Editing a nanobody against an intracellular proteinase inhibitor

The target is an intracellular proteinase inhibitor from an unclassified Candidatus Frackibacter, possibly a single domain of it.

Target sequence: MQNYHGNIVLRAYDPKSKKLTTEKEVPVSVLVGQEQNYDLEVKSLHAQSVATGHLLSLDLYNSGNAFCEPETDLIIKDAEGKFVERVALNLPEGVDRILPLRNQRVVGIAKNLKPGKYTAEINIKNEGKDLISTKKEFKVEAKN

Starting nanobody, numbered sequentially like the target: EVQLVESGGGLVQAGGSLRLSCVASGIEVSRMAAAWYRQPPGNERDWVATIFREQIFYADSVKGRFTVSRDNAKNTLYLQMNSLEPEDTATYYCWDAYLDIWGQGTLVTVSS

Structure prediction before any mutation:
Amino acid sequence: MQNYHGNIVLRAYDPKSKKLTTEKEVPVSVLVGQEQNYDLEVKSLHAQSVATGHLLSLDLYNSGNAFCEPETDLIIKDAEGKFVERVALNLPEGVDRILPLRNQRVVGIAKNLKPGKYTAEINIKNEGKDLISTKKEFKVEAKN
Amino acid sequence: EVQLVESGGGLVQAGGSLRLSCVASGIEVSRMAAAWYRQPPGNERDWVATIFREQIFYADSVKGRFTVSRDNAKNTLYLQMNSLEPEDTATYYCWDAYLDIWGQGTLVTVSS
């Protein structure tokens, strides 16, 4: 089974007039009583120049039946295989999970990339446990 | 539907100031990994400034003259441009990295 997502609507009424005074939606997620399957697909990795640094974007897809709270780290190596930089990639502010059957981009900033070819060793943990270890090659273009 | 709409462009004399706005809808500006780019006439799009979480970055050509800020209540990203020079003439775009979406741009012309 999968996570189920919805809202609880809270309504408050004036006890004398019986008129609605306040309404608030509270988002909730419920995992229904099955073995959890944590499965993320690592899609494309993009680099965009943003000063003396680069904005790195990694596309993820949750093909599992449970939400994931990914901790994504990239170990970037140059064309000779030498370590360049470690970059943490994050979910947007206020987003702490990737729901089943949803795409989500994670983003971070690399400060030490020059034009050239690189390999990103992508390591993703969910709740402190290793979930994915894979590699993606990418290229950094000369800044225009 | 998510949209970014720039405004505030126009004609200004060198040394003047303009404030550009990027109004977001369908997404909270506080959740963006947002940047300003500009495309000078006949040239490629150049990066201007980025705001990502607590970090703000500027291209060397605008540092000290331009300031990026957010107004969460109006769901708007701003680019305050001071001490404008003719070289700042361009169409200015806002962009969000998380959704990879661009606005349609606003034209800034700086005259001598």

All structures and binding effects here are predictions from evaluating computer-built interfaces, and none was measured.

The first round changed the nanobody's Tyr98 to His, in CDR3, and predicted binding was weaker. The tyrosine had hydrogen-bonded to the backbone of the target's Asn90 and Leu91 while resting against Leu91, Pro92 and the strand from Arg105 to Val107. With histidine, the nanobody could not be placed reliably. The smaller ring probably could not span both loop and strand. The starting design remained the current lead.

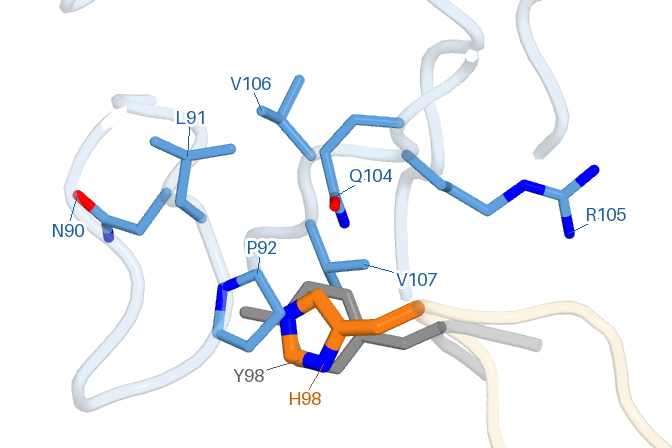
Tyr98 to His near the target's Asn90 to Pro92 and Gln104 to Val107, with the old side chain gray, the new one orange and target residues blue. Only one of the repeated predictions is pictured each time, with dashes for its possible hydrogen bonds; some don't hold up in repeat predictions, and the text doesn't count them.

Next came Ile56 to Leu in CDR2, which left predicted affinity about the same. Neither side chain made steady contact with the target, so exchanging these similar hydrophobic residues had little to act on. The edit was not kept.

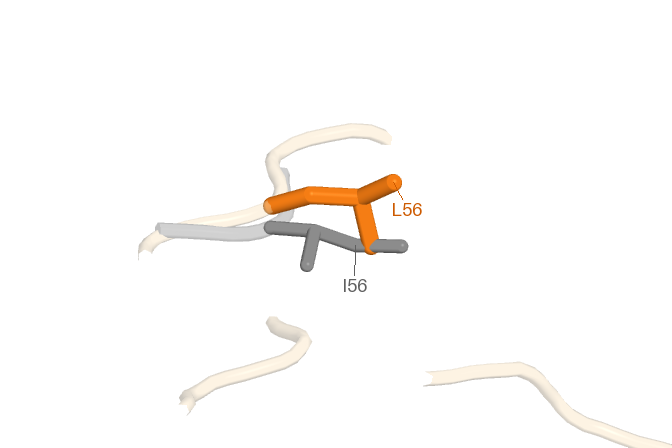
Ile56 to Leu, with no target residue near enough to draw.

Phe52 to Leu, also in CDR2, came out behind in the prediction. The phenylalanine had lain across the target's Val107, Gly108 and Ile109, and the leucine variant had no dependable pose. Glycine leaves an open patch on a strand, which a flat ring may cover better than a branched side chain.

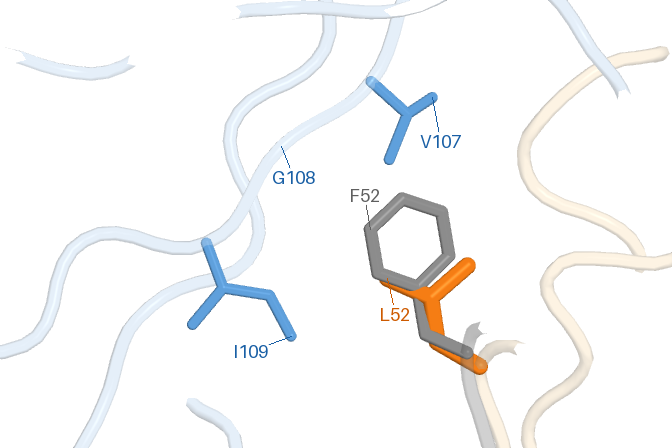
Phe52 to Leu beside the target's Val107, Gly108 and Ile109.

Changing Phe52 to Val lowered predicted affinity as well. Again the model settled on no convincing complex. Valine is shorter than leucine, and together the results suggested that hydrophobicity alone could not replace the ring against the target's strand. The current lead kept Phe52.

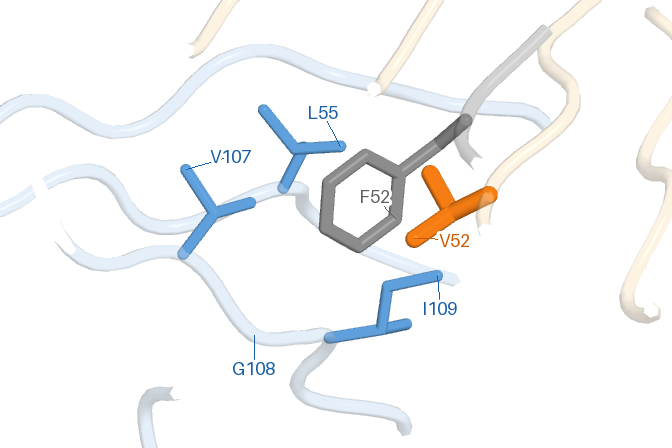
Phe52 to Val near the target's Leu55 and Val107 to Ile109.

The following round combined Arg31 to Lys in CDR1 with Ala97 to Gly and Tyr98 to Leu in CDR3. The predicted effect was negative. Arg31 had hydrogen-bonded to the backbone of the target's Glu93, while Ala97 had touched the target's Leu55 and formed a backbone hydrogen bond with Arg105. Glycine removes a methyl group and loosens the chain, and leucine lacks tyrosine's ring and hydroxyl. The variant's pose was uncertain, and no single edit could be blamed.

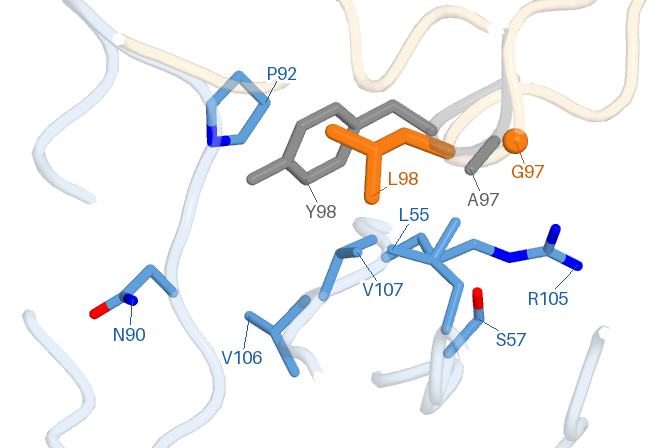
Tyr98 to Leu and Ala97 to Gly, overlaid on the earlier pose near the target's Leu55, Asn90, Pro92 and Arg105 to Val107.

Tyr98 to Thr, tried alone, was predicted to diminish binding. It too yielded no trustworthy pose. Threonine retains a hydroxyl but holds it close to the main chain, probably too far from the target backbone that tyrosine had reached. Tyr98 stayed.

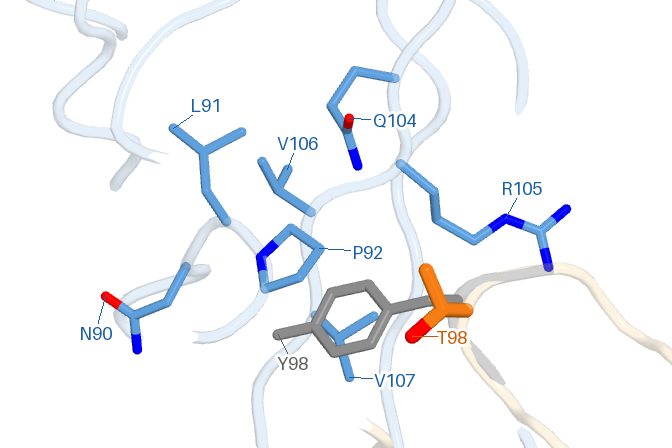
Tyr98 to Thr, overlaid on the earlier pose beside the target's Asn90 to Pro92 and Gln104 to Val107.

With Met32 to Asp in CDR1, predicted affinity was higher. Methionine had made no lasting contact, whereas aspartate lay against the target's Glu93 and hydrogen-bonded to its backbone. This brought like charges together, but the nanobody's framework Arg70 gained a salt bridge to Glu93, perhaps offsetting the repulsion. The nanobody's Asp100 also came against the target's Arg105, although Tyr98 lost its contacts with the target's Asn90 and Val106. This variant became the current lead.

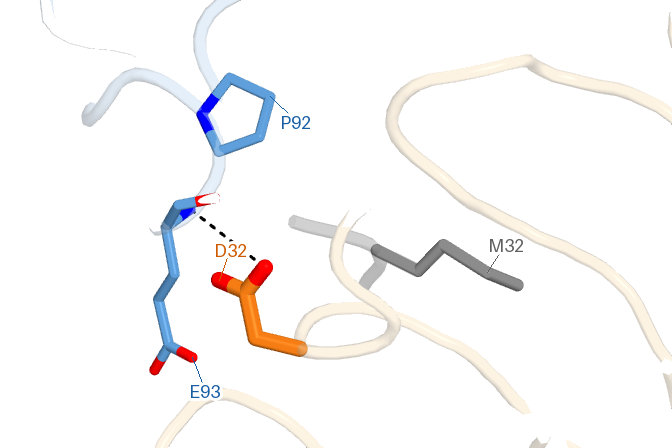
Met32 to Asp by the target's Pro92 and Glu93, with the old nanobody overlaid on the new pose.

Ala97 to Val made predicted binding much stronger. In the current lead, alanine had touched only the target's Val107. Valine reached both Leu55 and Val107 and made a backbone hydrogen bond to Arg105. Its neighbor Tyr98 recovered hydrogen bonds to the target's Asn90 and Leu91 and contact with Val106, though the Arg70 salt bridge disappeared. Valine is hydrophobic and favors an extended backbone, so it plausibly filled a gap while steadying CDR3 along the target's strand. It was carried forward.

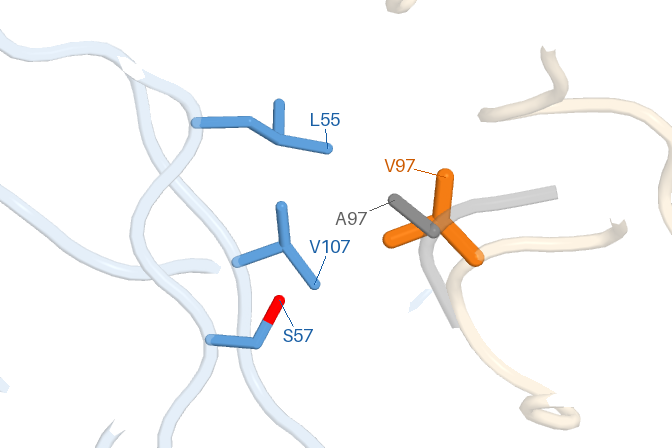
Ala97 to Val among the target's Leu55, Ser57 and Val107.

Phe52 to Tyr was then paired with Ile56 to Leu, and the pair came out ahead in the prediction. Tyrosine gave up contact with the target's Leu55 but still covered Val107 to Ile109, and it added hydrogen bonds to Asn90 and the Val107 backbone. The nanobody's Arg70 regained its salt bridge to the target's Glu93. Leu56 stayed clear of the target and had been neutral alone in the starting design, so the tyrosine was the likelier cause. Both edits entered the current lead.

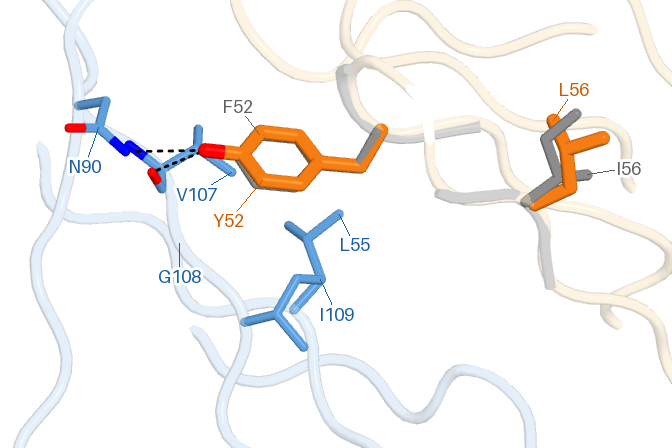
Phe52 to Tyr and Ile56 to Leu, with the target's Leu55, Asn90 and Val107 to Ile109.

For Tyr52 to Val together with Tyr98 to Trp, predicted affinity was far lower. Val52 only grazed the target and made none of the tyrosine's hydrogen bonds. Trp98 preserved the packing but lost the hydrogen bonds to the target's Asn90 and Leu91 backbone. The nanobody's Arg53 also left the target's Asn90, and Val97 left Val107. Since valine at 52 had already fared poorly alone, the cost of tryptophan remained unclear. Both tyrosines were retained.

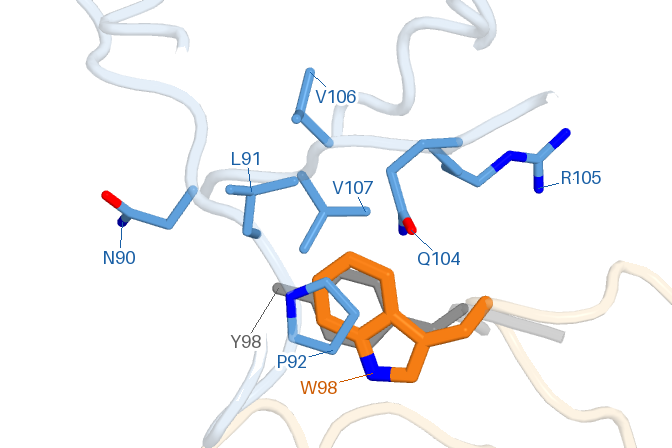
Tyr98 to Trp near the target's Asn90 to Pro92 and Gln104 to Val107.

Glu54 to Asp and Gln55 to Glu, both in CDR2, had no appreciable predicted effect. Position 54 made no steady contact in either form. Gln55 had brushed the target's Ile109, and Glu55 formed a salt bridge with the target's Lys111. Exposed charge pairs often gain little over their interactions with water, which may explain the result. Neither edit was adopted.

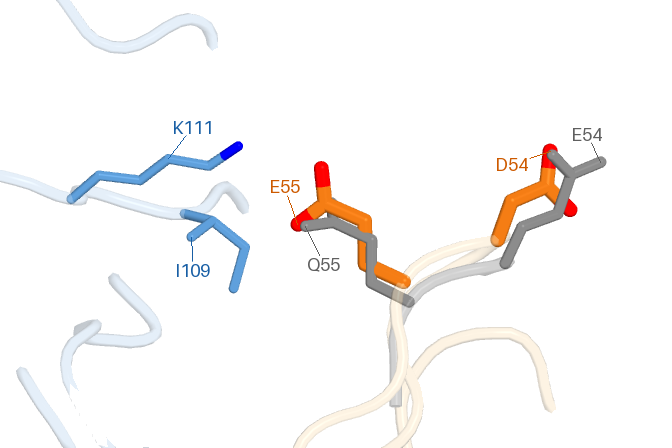
Gln55 to Glu and Glu54 to Asp, with the target's Ile109 and Lys111.

Another round joined Glu28 to Lys and Arg31 to Phe in CDR1 with Gln55 to Glu, and finished about level in the prediction. Positions 28 and 31 lacked steady target contacts before and after. Glu55 again paired with the target's Lys111 and the nanobody's Arg53 touched Glu93, but Tyr98 lost its hydrogen bond to the target's Leu91 and its contact with Val106. Gains and losses may have cancelled, and the current lead stood.

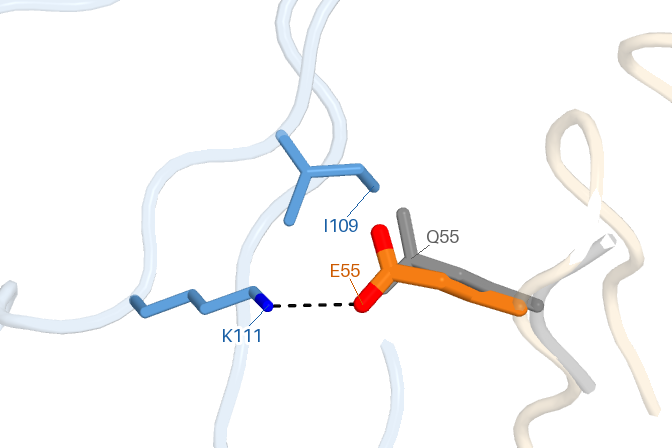
Gln55 to Glu beside the target's Ile109 and Lys111.

Predicted binding weakened with the CDR2 combination of Thr50 to Val, Arg53 to Tyr and Tyr58 to Met. Position 50 still rested on the target's Val50, and position 58 lost a faint touch on Ala51. Arg53 had lain against the target's Asn90 and hydrogen-bonded to the Leu91 backbone, whereas Tyr53 engaged Glu93 and its backbone. Asp32 lost its hold on that same residue, and Tyr52 lost its hydrogen bond to Asn90. The new ring may have displaced Asp32, though no edit was tested separately. The set was dropped.

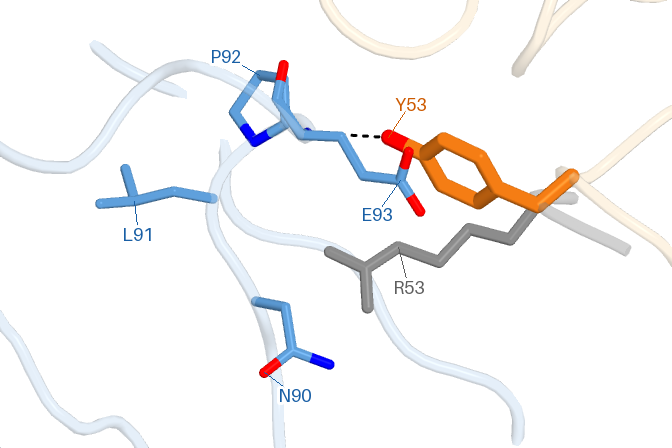
Arg53 to Tyr along the target's loop from Asn90 to Glu93.

Asp32 to Asn, Tyr52 to Val and Phe57 to Ile together came out far behind in the prediction. Asn32 removed the charge repulsion and touched the target's Pro92 and Glu93, but lacked the backbone hydrogen bond. Val52 merely skimmed the target's Leu55. Phe57, in CDR2, had packed against the target's Val50 and Ile109, while Ile57 reached only Ala51. Losing both rings probably uncovered much of the hydrophobic surface, although the individual costs could not be separated. The current lead was unchanged.

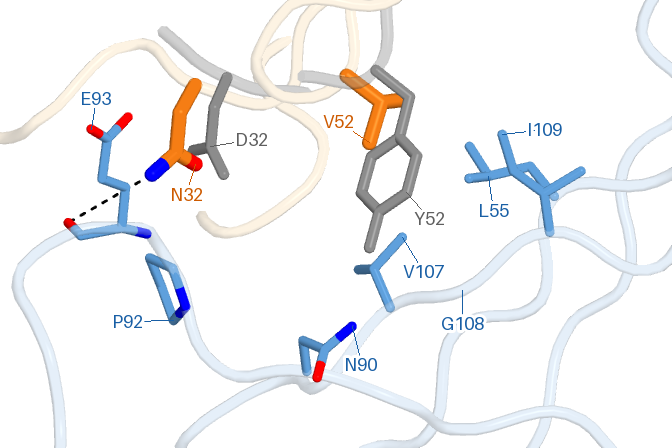
Tyr52 to Val and Asp32 to Asn, with the target's Leu55, Asn90, Pro92, Glu93 and Val107 to Ile109.

Asp100 to Tyr in CDR3 had a negative predicted effect. Aspartate had formed a salt bridge with the target's Arg105. Tyrosine still touched Arg105 and gained packing and a hydrogen bond with the target's His46, but could not pair charges. Farther away, Tyr52 lost its hydrogen bond to the target's Asn90, Arg53 left Asn90, and Val97 left Leu55. The bulky ring may have shifted the whole nanobody, so that its new contacts cost better ones. Asp100 stayed.

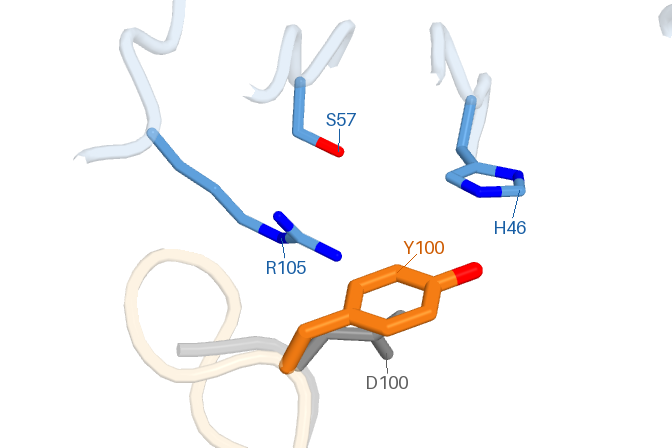
Asp100 to Tyr near the target's His46, Ser57 and Arg105, with the old nanobody overlaid on the new pose.

The CDR1 edits Glu28 to Lys, Val29 to Ser and Arg31 to Phe were predicted to boost binding. None of these positions held steady contact with the target before or after, and the only gain was Asp32 settling against the target's Pro92. The contacts do little to explain this result, though CDR1 may have changed shape. Lys28 and Phe31 had been neutral alongside Glu55, but Ser29 was never tried alone and could not be given the credit. All were kept.

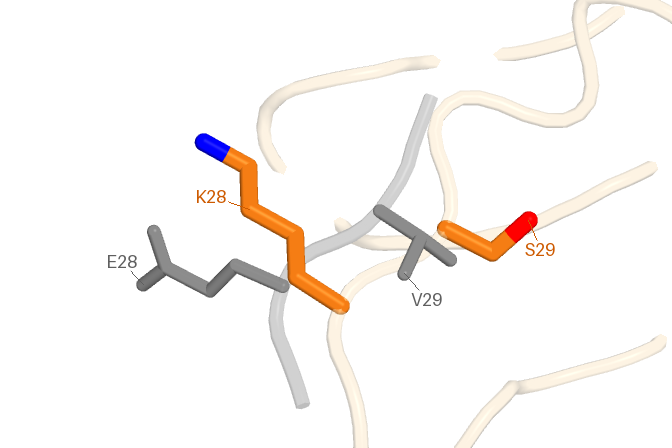
Glu28 to Lys and Val29 to Ser, with no target residue close enough to show.

That variant was the best overall, with a confidently modelled interface and far higher predicted affinity than the start. It carried Lys28, Ser29, Phe31, Asp32, Tyr52, Leu56 and Val97.

Final nanobody: EVQLVESGGGLVQAGGSLRLSCVASGIKSSFDAAAWYRQPPGNERDWVATIYREQLFYADSVKGRFTVSRDNAKNTLYLQMNSLEPEDTATYYCWDVYLDIWGQGTLVTVSS

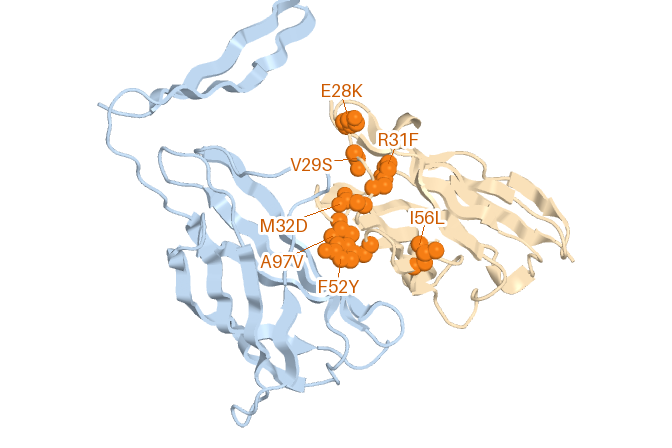
The final complex, with the target pale blue, the nanobody pale orange and side chains that differ from the start as orange spheres.

Against this target, the predictions favor a binder that covers the strand from Arg105 to Ile109 while hydrogen-bonding to the loop from Asn90 to Glu93. Tyrosines at nanobody positions 52 and 98 do both jobs, and a compact hydrophobic valine at 97 fits against the target's Leu55 and Val107. Aspartate is favored at 32, for the target's Glu93 backbone, and at 100, opposite Arg105. Supporting contacts come from the nanobody's Arg53 and Arg70 at the loop, and from Tyr37, Trp47, Thr50, Phe57 and Trp95 around the target's Gln48 to Ala51, though none of these was varied alone. The predictions argue against smaller side chains at 52 or 98 and against trading the charge at 100 for a bulky ring, and they show no benefit from an extra salt bridge to the target's Lys111.